# Mutating a nanobody against a Paracoccaceae endonuclease

An arginine on a helix is the landmark of this site on the target, an endonuclease from Paracoccaceae. The site also includes hydrophobic side chains and a loop near the end of the sequence, which may represent one domain of the protein.

Target: MTGLAAEDSVARHYARKGRVIEARRWRGPGGEIDMILREGARLVFVEVKASRSFDAAICRLTRRQIDRICRSAEAYCGAAPDGLLTEMRFDLALVDARGAVRVIENAFDAG

Starting nanobody: EVQLVESGGGLVQAGGSLRLSCVASGITFSNYIMAWYRQPPGNERDWVATIFKSGAEYADSVKGRFTVSRDNAKNTLYLQMNSLEPEDTATYYCWDITDDIWGQGTLVTVSS

In silico complex, binder last:
């Protein structure tokens, strides 16, 4: 499954649950953030990982990538109404070979 | 440098319990994702559990019997293993997924 196909599966997952997707593939100073959700005053930054199974998908996340995502998230929040006081949450969306989606909420934080 | 050292393995009767520990040095525990894997004799490593900042995921074969937890003040990852079965016999490894660092393992033997 390609990264774009996995992101589409995650987007459909959120749409079915009525979640508000504010941005996709947003480019920041730390790199691209796959998906950003709005939950009232909170922003949820989602990293999408796909592999043949959920446990294999988890293994594709690295410390460098976490650091880069957090840098871009801070930049995104800097432009938001509450600025750097914006509540942030980092979720991991896992996609298996069948396109099934599992979300681990609050999987990591800014380091 | 990051180092992981497992302990707590040993011989236990079926139905018994053990708690494994994995002590980390050189990292801030709260900022990484950790896992337990096991390697049964003569077999490949199998996933057991993964812990995140919030929550954990478990292999179906251990769900309800094993609990992963951590103590950030002690830089220690735990695996509480209850209702042990002979099939749980394996060398158990902790793994820092984000830094790709493995411990050397601790042997668990479950006798019937």
């Amino acid at each position: 499954m390609t990264g774009l196909a996995a992101e589409d599966s995650v987007a459909r997952h959120y749409a079915r649950k009525g979640r508000v997707i504010e941005a996709r593939r947003w480019r920041g100073p730390g790199g691209e953030i796959d998906m950003i959700l709005r939950e009232g005053a909170r922003l949820v930054f989602v990293e999408v990982k796909a592999s043949r199974s959920f446990d294999a998908a988890i293994c594709r996340l690295t410390r460098r990538q976490i650091d880069r995502i957090c840098r871009s998230a801070e930049a995104y929040c800097g432009a938001a109404p509450d600025g750097l006081l914006t509540e942030m949450r980092f979720d991991l969306a896992l996609v298996d070979a069948r396109g099934a989606v599992r979300v681990i909420e609050n999987a990591f934080d800014a380091g | 440098e990051v180092q992981l050292v497992e302990s707590g393995g040993g011989l236990v009767q079926a139905g018994g319990s053990l708690r494994l520990s994995c002590v980390a040095s050189g990292i801030t525990f709260s900022n990484y994702i950790m896992a337990w894997y096991r390697q049964p004799p003569g077999n490949e490593r199998d996933w057991v559990a993964t812990i995140f900042k919030s929550g954990a995921e478990y292999a179906d074969s251990v769900k309800g019997r094993f609990t992963v937890s951590r103590d950030n003040a002690k830089n220690t990852l735990y695996l509480q293993m209850n209702s042990l079965e002979p099939e749980d016999t394996a060398t158990y490894y902790c793994w820092d997924i984000t830094d790709d660092i493995w411990g050397q393992g601790t042997l668990v033997t479950v006798s019937s």

All structures and binding outcomes here are computed, and none is measured. Residues are numbered sequentially along each chain, not by an antibody scheme. Every mutation is made in the parent, meaning the best nanobody so far.

## Arginine in place of Phe29, lysine in place of Ser30, aspartate in place of Ser54

Phe29 and Ser30 in CDR1 have no stable contact with the target, while Ser54 in CDR2 hydrogen-bonds to its Asn106. Is the binder improved by these mutations?

Prediction: It appears so, and this design becomes the parent. Arg29 forms a salt bridge with the target's Asp67, though it also lies against the like-charged Arg63. Lys30 touches the target's Gly111, and Asp54 keeps the bonds to Asn106. The added CDR1 contacts may help, but no mutation can be credited alone.

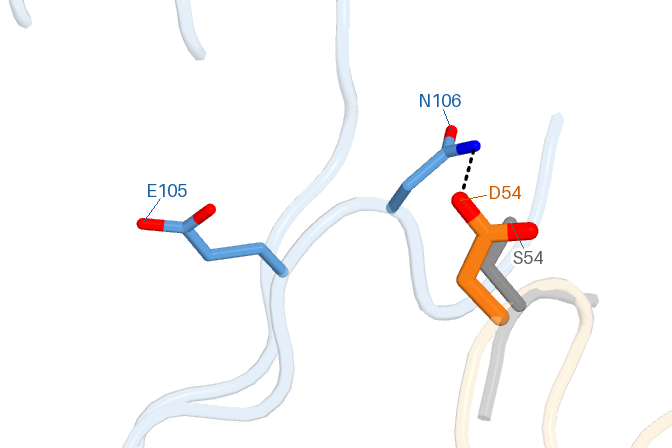
Aspartate (orange) in place of Ser54 (gray), with the target's Glu105 and Asn106 in blue. Dashes in these pictures mark polar contacts in a single prediction; some don't hold up in repeat predictions, and the text doesn't count them.

## Histidine in place of Phe52

Phe52 in CDR2 rests against the target's Ile58, Ile104 and Ala107. How does histidine here change binding?

Prediction: It sharply erodes computed binding, so the parent stays. No reliable bound arrangement emerges. A smaller, more polar ring probably suits this hydrophobic patch poorly.

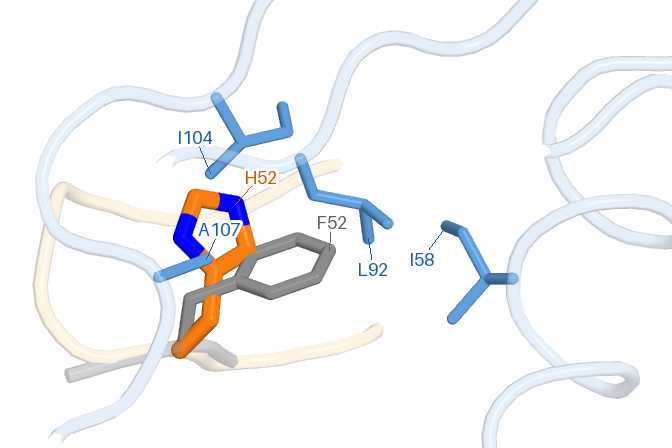
Histidine in place of Phe52, overlaid on the parent's pose by the target's Ile58, Leu92, Ile104 and Ala107.

## Lysine in place of Asp54

Asp54 meets the target's Asn106 through a backbone-to-backbone hydrogen bond and further hydrogen bonding. Would ordering the lysine version give me a better binder?

Prediction: No, a worse binder is expected. Lys54 keeps the backbone bond but loses the additional bonding, although the binder's Lys53 now bonds to Asn106. A short hydrogen-bonding side chain, such as serine or aspartate, may fit better.

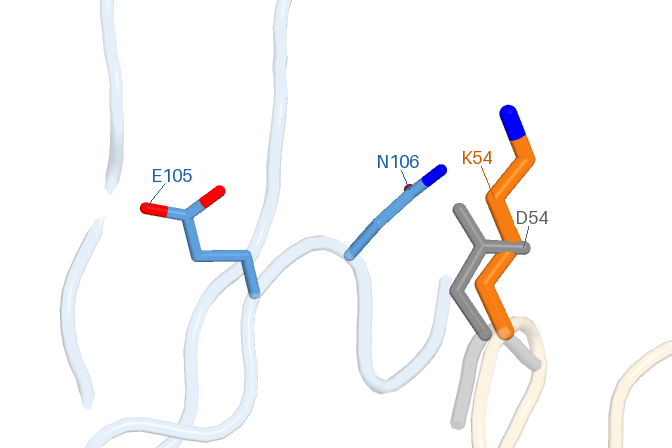
Lysine in place of Asp54, beside the target's Glu105 and Asn106.

## Arginine in place of Asn31

Asn31 in CDR1 only grazes the target's Arg63. Is the binder improved by arginine here?

Prediction: It appears not; modelled binding is about the same, and the parent is kept. Arg31 finds no lasting partner. The nanobody shifts, and contacts gained and lost elsewhere may cancel out.

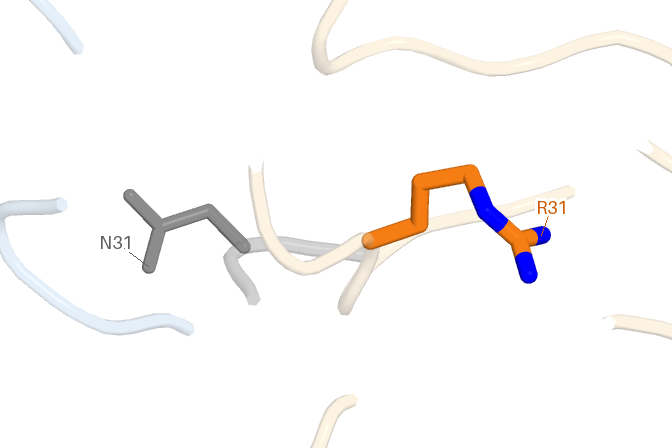
Arginine in place of Asn31, with the parent overlaid on the new pose and no target residue near enough to draw.

## Isoleucine in place of Phe52, lysine in place of Asp99

Phe52 covers the hydrophobic patch, and Asp99 in CDR3 forms a salt bridge with the target's Arg63. What do these mutations do to binding?

Prediction: Expected binding falls steeply, and the complex cannot be modelled with confidence. Removing the aromatic ring and reversing the charge opposite Arg63 could both contribute.

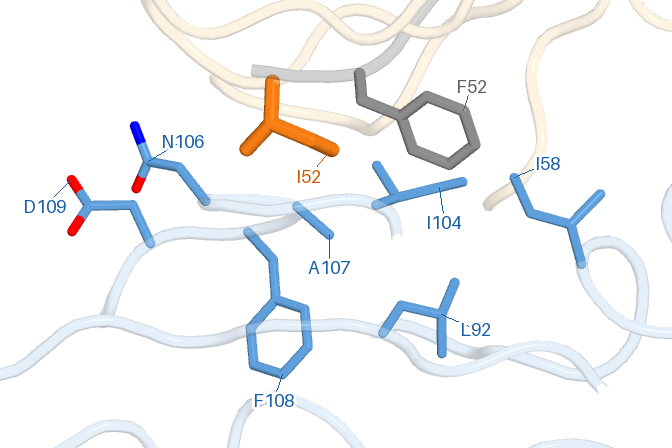
Isoleucine in place of Phe52, near the target's Ile58, Leu92, Ile104 and Ala107.

## Arginine in place of Asp99

Asp99 pairs its negative charge with the target's Arg63. Would arginine here, as the only mutation, give me a better binder?

Prediction: No, a far worse one is predicted. The salt bridge disappears and Arg99 sits close to Arg63, so attraction has probably become repulsion.

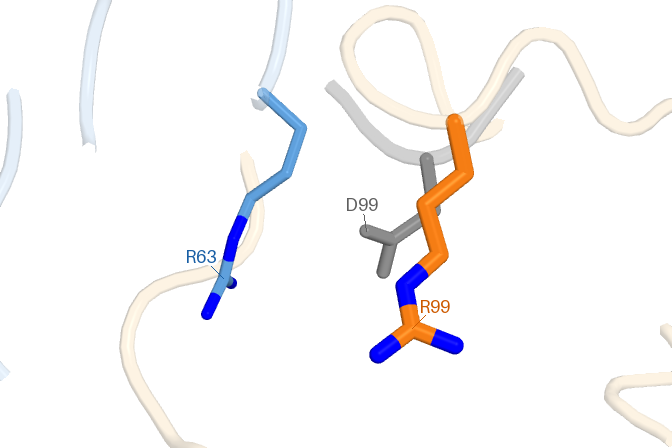
Arginine in place of Asp99, beside the target's Arg63.

## Tryptophan in place of Arg29, glutamine in place of Asn31, leucine in place of Phe52

Arg29 contacts the target's Arg63 and Asp67, Asn31 brushes Arg63, and Phe52 lies on the hydrophobic patch. Does this combination improve the binder?

Prediction: It appears not; computed binding worsens greatly, with no dependable placement on the target. Leucine is hydrophobic but lacks phenylalanine's flat face, and tryptophan cannot form a salt bridge. Either loss might matter.

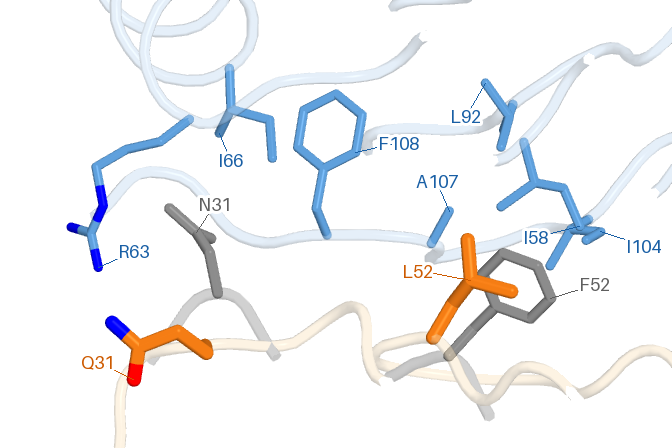
Leucine in place of Phe52 and glutamine in place of Asn31, with the target's Ile58, Arg63, Ile104 and Ala107.

## Arginine in place of Ile33, glutamine in place of Asp54

Ile33 in CDR1 lightly touches the target's Ile58, Leu61 and Ala107, while Asp54 bonds to its Asn106. How does this pair change binding?

Prediction: It severely weakens modelled binding and leaves the bound position uncertain. Arginine may force bulk and charge into a nonpolar space, and glutamine may be too long to bond as aspartate does.

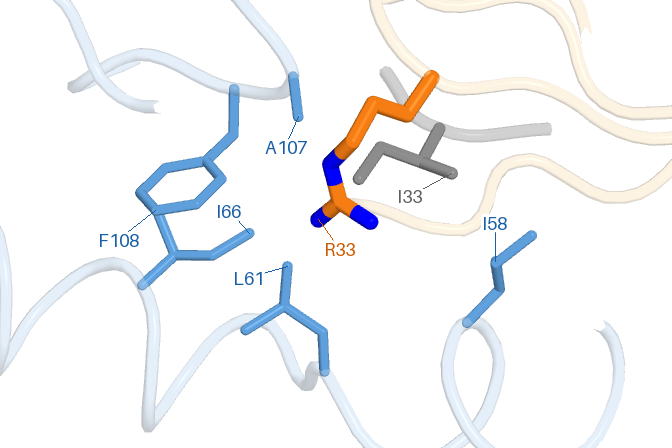
Arginine in place of Ile33, near the target's Ile58, Leu61, Ala107 and Phe108.

## Arginine in place of Lys53, glutamate in place of Asp99

Lys53 in CDR2 lies along the target's loop, with a backbone hydrogen bond to Ala107 and a salt bridge to Asp109. Asp99 pairs with the target's Arg63. Would ordering these mutations give me a better binder?

Prediction: No, it is expected to be worse. Both salt bridges and the backbone bond survive, so the contacts do not explain the decline.

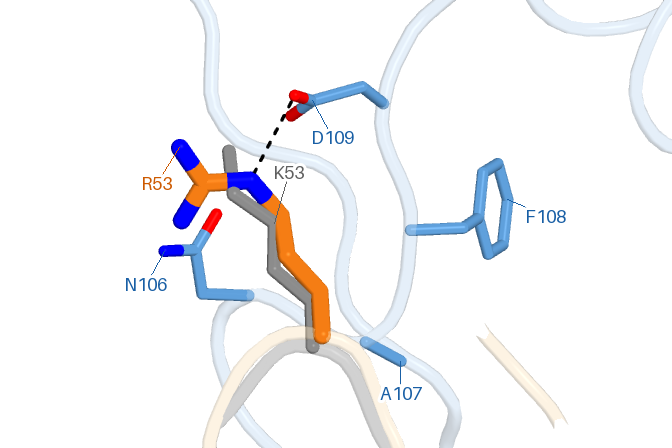
Arginine in place of Lys53, along the target's Asn106, Ala107, Phe108 and Asp109.

## Glycine in place of Arg29, histidine in place of Phe52

Arg29 reaches the target's Arg63 and Asp67, and Phe52 its Ile58, Ile104 and Ala107. Is the binder improved by this pair?

Prediction: It appears not; predicted binding is much poorer, and no convincing complex forms. Histidine alone already causes a large loss, so glycine's share is unknown.

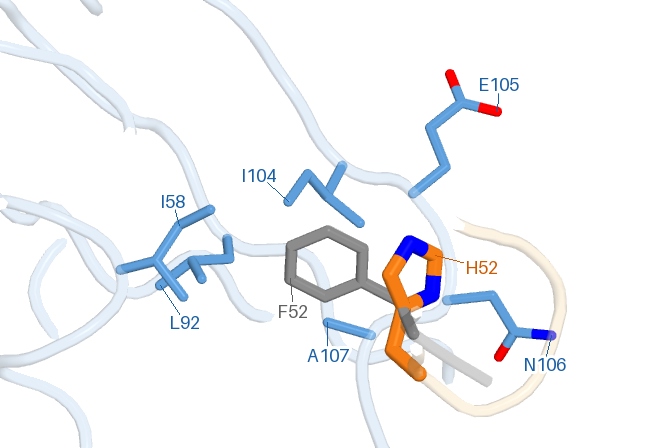
Histidine in place of Phe52, near the target's Ile58, Leu92, Ile104 and Ala107.

## Valine in place of Ile33, asparagine in place of Phe52, glutamine in place of Asp54

Ile33 borders the hydrophobic patch, Phe52 sits on it, and Asp54 holds the target's Asn106. How does binding respond to these mutations?

Prediction: Computed binding drops heavily, and the new contacts cannot be trusted. A small polar amide on the patch is a plausible cause, though the other mutations may add to it.

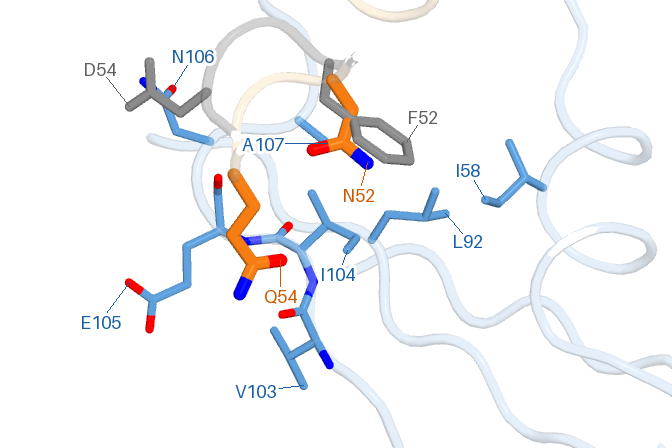
Asparagine in place of Phe52 and glutamine in place of Asp54, overlaid on the parent's pose by the target's Ile58, Ile104 and Asn106.

## Tyrosine in place of Ile33, leucine in place of Phe52, tyrosine in place of Asp99

Ile33 skims the target's Ile58 and Ala107, Phe52 presses on both, and Asp99 pairs with its Arg63. Would ordering this design give me a better binder?

Prediction: No, a much worse one is expected, with no clear way of docking. Tyr33 could crowd the interface, Leu52 may cover less of the patch, and Tyr99 lacks the negative charge. These effects cannot be separated here.

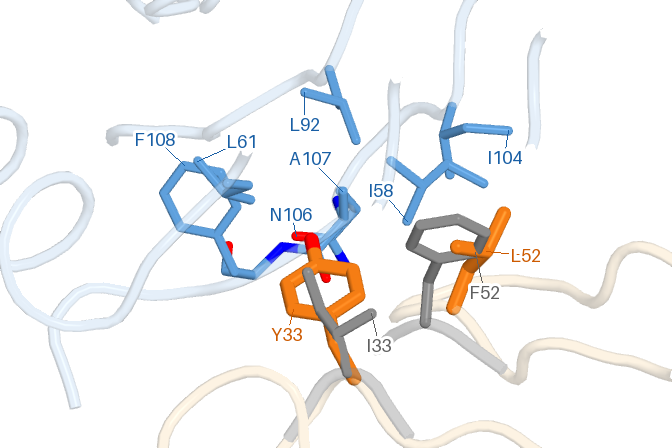
Tyrosine in place of Ile33 and leucine in place of Phe52, overlaid on the parent's pose by the target's Ile58, Leu61 and Ala107.

## Leucine in place of Tyr32, valine in place of Ile97

Tyr32 in CDR1 just reaches the target's Asp109, while Ile97 in CDR3 leans on its Ile58 and Cys59. Is the binder improved by these smaller side chains?

Prediction: It appears so, and both are carried into the new parent. Leu32 grazes the target's Arg63, and Val97 sits lightly by its Ile58, Cys59 and Leu61. Such faint contacts do not explain the gain, though less bulk may let neighbouring residues settle.

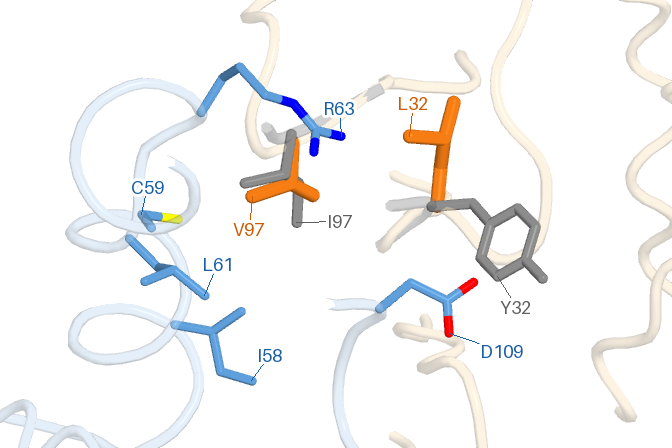
Leucine in place of Tyr32 and valine in place of Ile97, with the target's Ile58, Cys59, Arg63 and Asp109.

## Isoleucine in place of Val97, glycine in place of Thr98

Val97 makes only light contact. Thr98 nestles against the target's Leu61, Thr62 and Ile66 and hydrogen-bonds to Arg63, partly backbone to backbone. How does this pair change binding?

Prediction: It greatly erodes modelled binding, and the parent stays. The nanobody shifts, Ile97 meets the target's Leu61 and Thr62, and Gly98 hardly reaches Arg63. Since earlier parents tolerate Ile97, losing threonine's packing and hydrogen bonds seems the likelier cause.

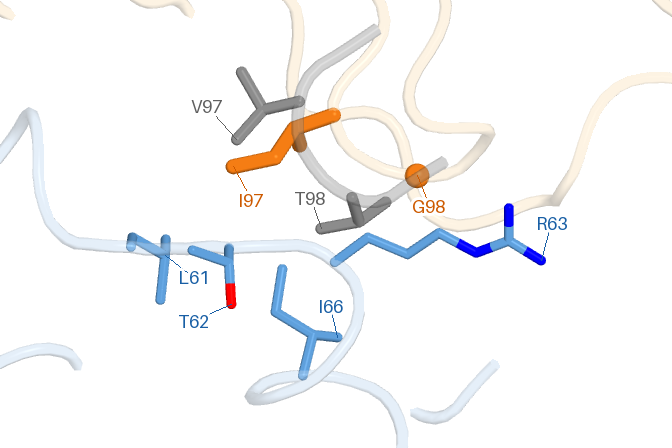
Glycine in place of Thr98 and isoleucine in place of Val97, with the parent overlaid on the new pose by the target's Leu61, Thr62, Arg63 and Ile66.

## Isoleucine in place of Glu57

Glu57 in CDR2 forms a salt bridge with the target's Arg102 and lies against its Ile104. Would ordering isoleucine here give me a better binder?

Prediction: Yes, a far better binder is predicted, and it becomes the parent. Ile57 gives up the salt bridge but still touches Arg102 and now reaches the target's Ile58. Extending the hydrophobic contact probably outweighs a charge pair that must shed water to form.

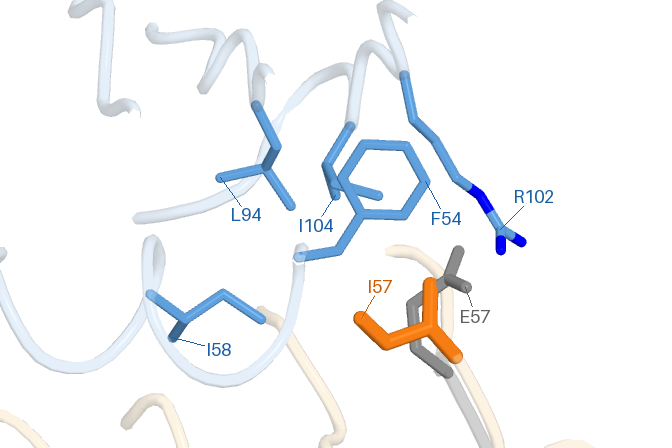
Isoleucine in place of Glu57, near the target's Phe54, Ile58, Arg102 and Ile104.

## Leucine in place of Ile33, glycine in place of Lys53

Ile33 brushes the target's Ile58, Leu61, Ala107 and Phe108. Lys53 follows the target's loop from Asn106 to its salt-bridge partner, Asp109. Is the binder improved by these mutations?

Prediction: It appears not; expected binding is far weaker, the complex is unresolved, and neither mutation is kept. Glycine removes the side chain lying along the loop and may loosen CDR2, while leucine's different branching could also matter.

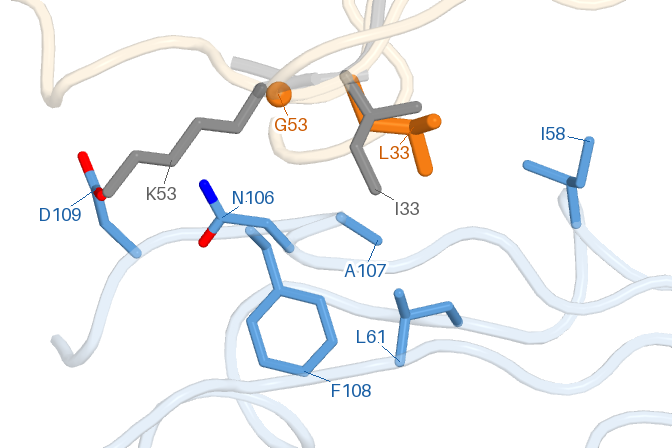
Glycine in place of Lys53 and leucine in place of Ile33, overlaid on the parent's pose by the target's Ile58, Ala107, Phe108 and Asp109.

## Which design comes out best?

The best design carries Arg29, Lys30, Leu32, Asp54, Ile57 and Val97. It is predicted to bind far better than the starting nanobody, with a confidently modelled interface.

Final nanobody: EVQLVESGGGLVQAGGSLRLSCVASGITRKNLIMAWYRQPPGNERDWVATIFKDGAIYADSVKGRFTVSRDNAKNTLYLQMNSLEPEDTATYYCWDVTDDIWGQGTLVTVSS

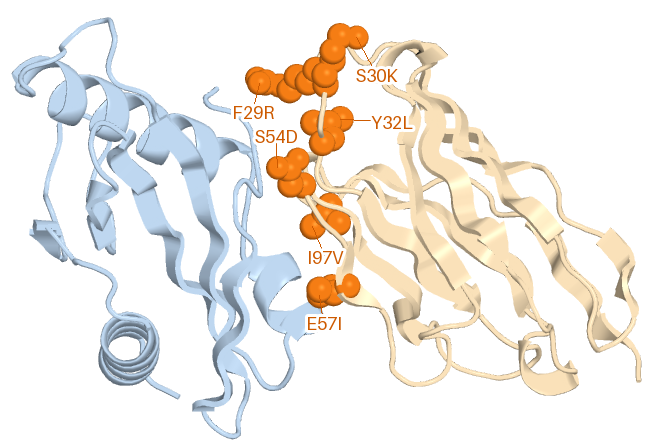
The final complex, with the target pale blue, the binder pale orange and side chains that differ from the start as orange spheres.

## What does this target want from a binder?

The predictions favor hydrophobic cover for the patch formed by the target's Ile58, Leu92, Ile104 and Ala107. The binder supplies it with aromatic Phe52, joined at Ile58 by branched Ile57 and Val97. Every design lacking Phe52 fares far worse, although only histidine is tested alone.

At the target's Arg63, they favor the binder's negative Asp99 and hydrogen-bonding Thr98. Along the target's loop, they favor backbone pairing by CDR2, with long, positive Lys53 reaching Asp109 and a short hydrogen-bonding residue at position 54 meeting Asn106.

They argue against positive charge at binder positions 54 and 99 and polar side chains at 52. Glycine at 53 or 98 and replacements for Ile33 also look risky, though that evidence comes only from combined mutations.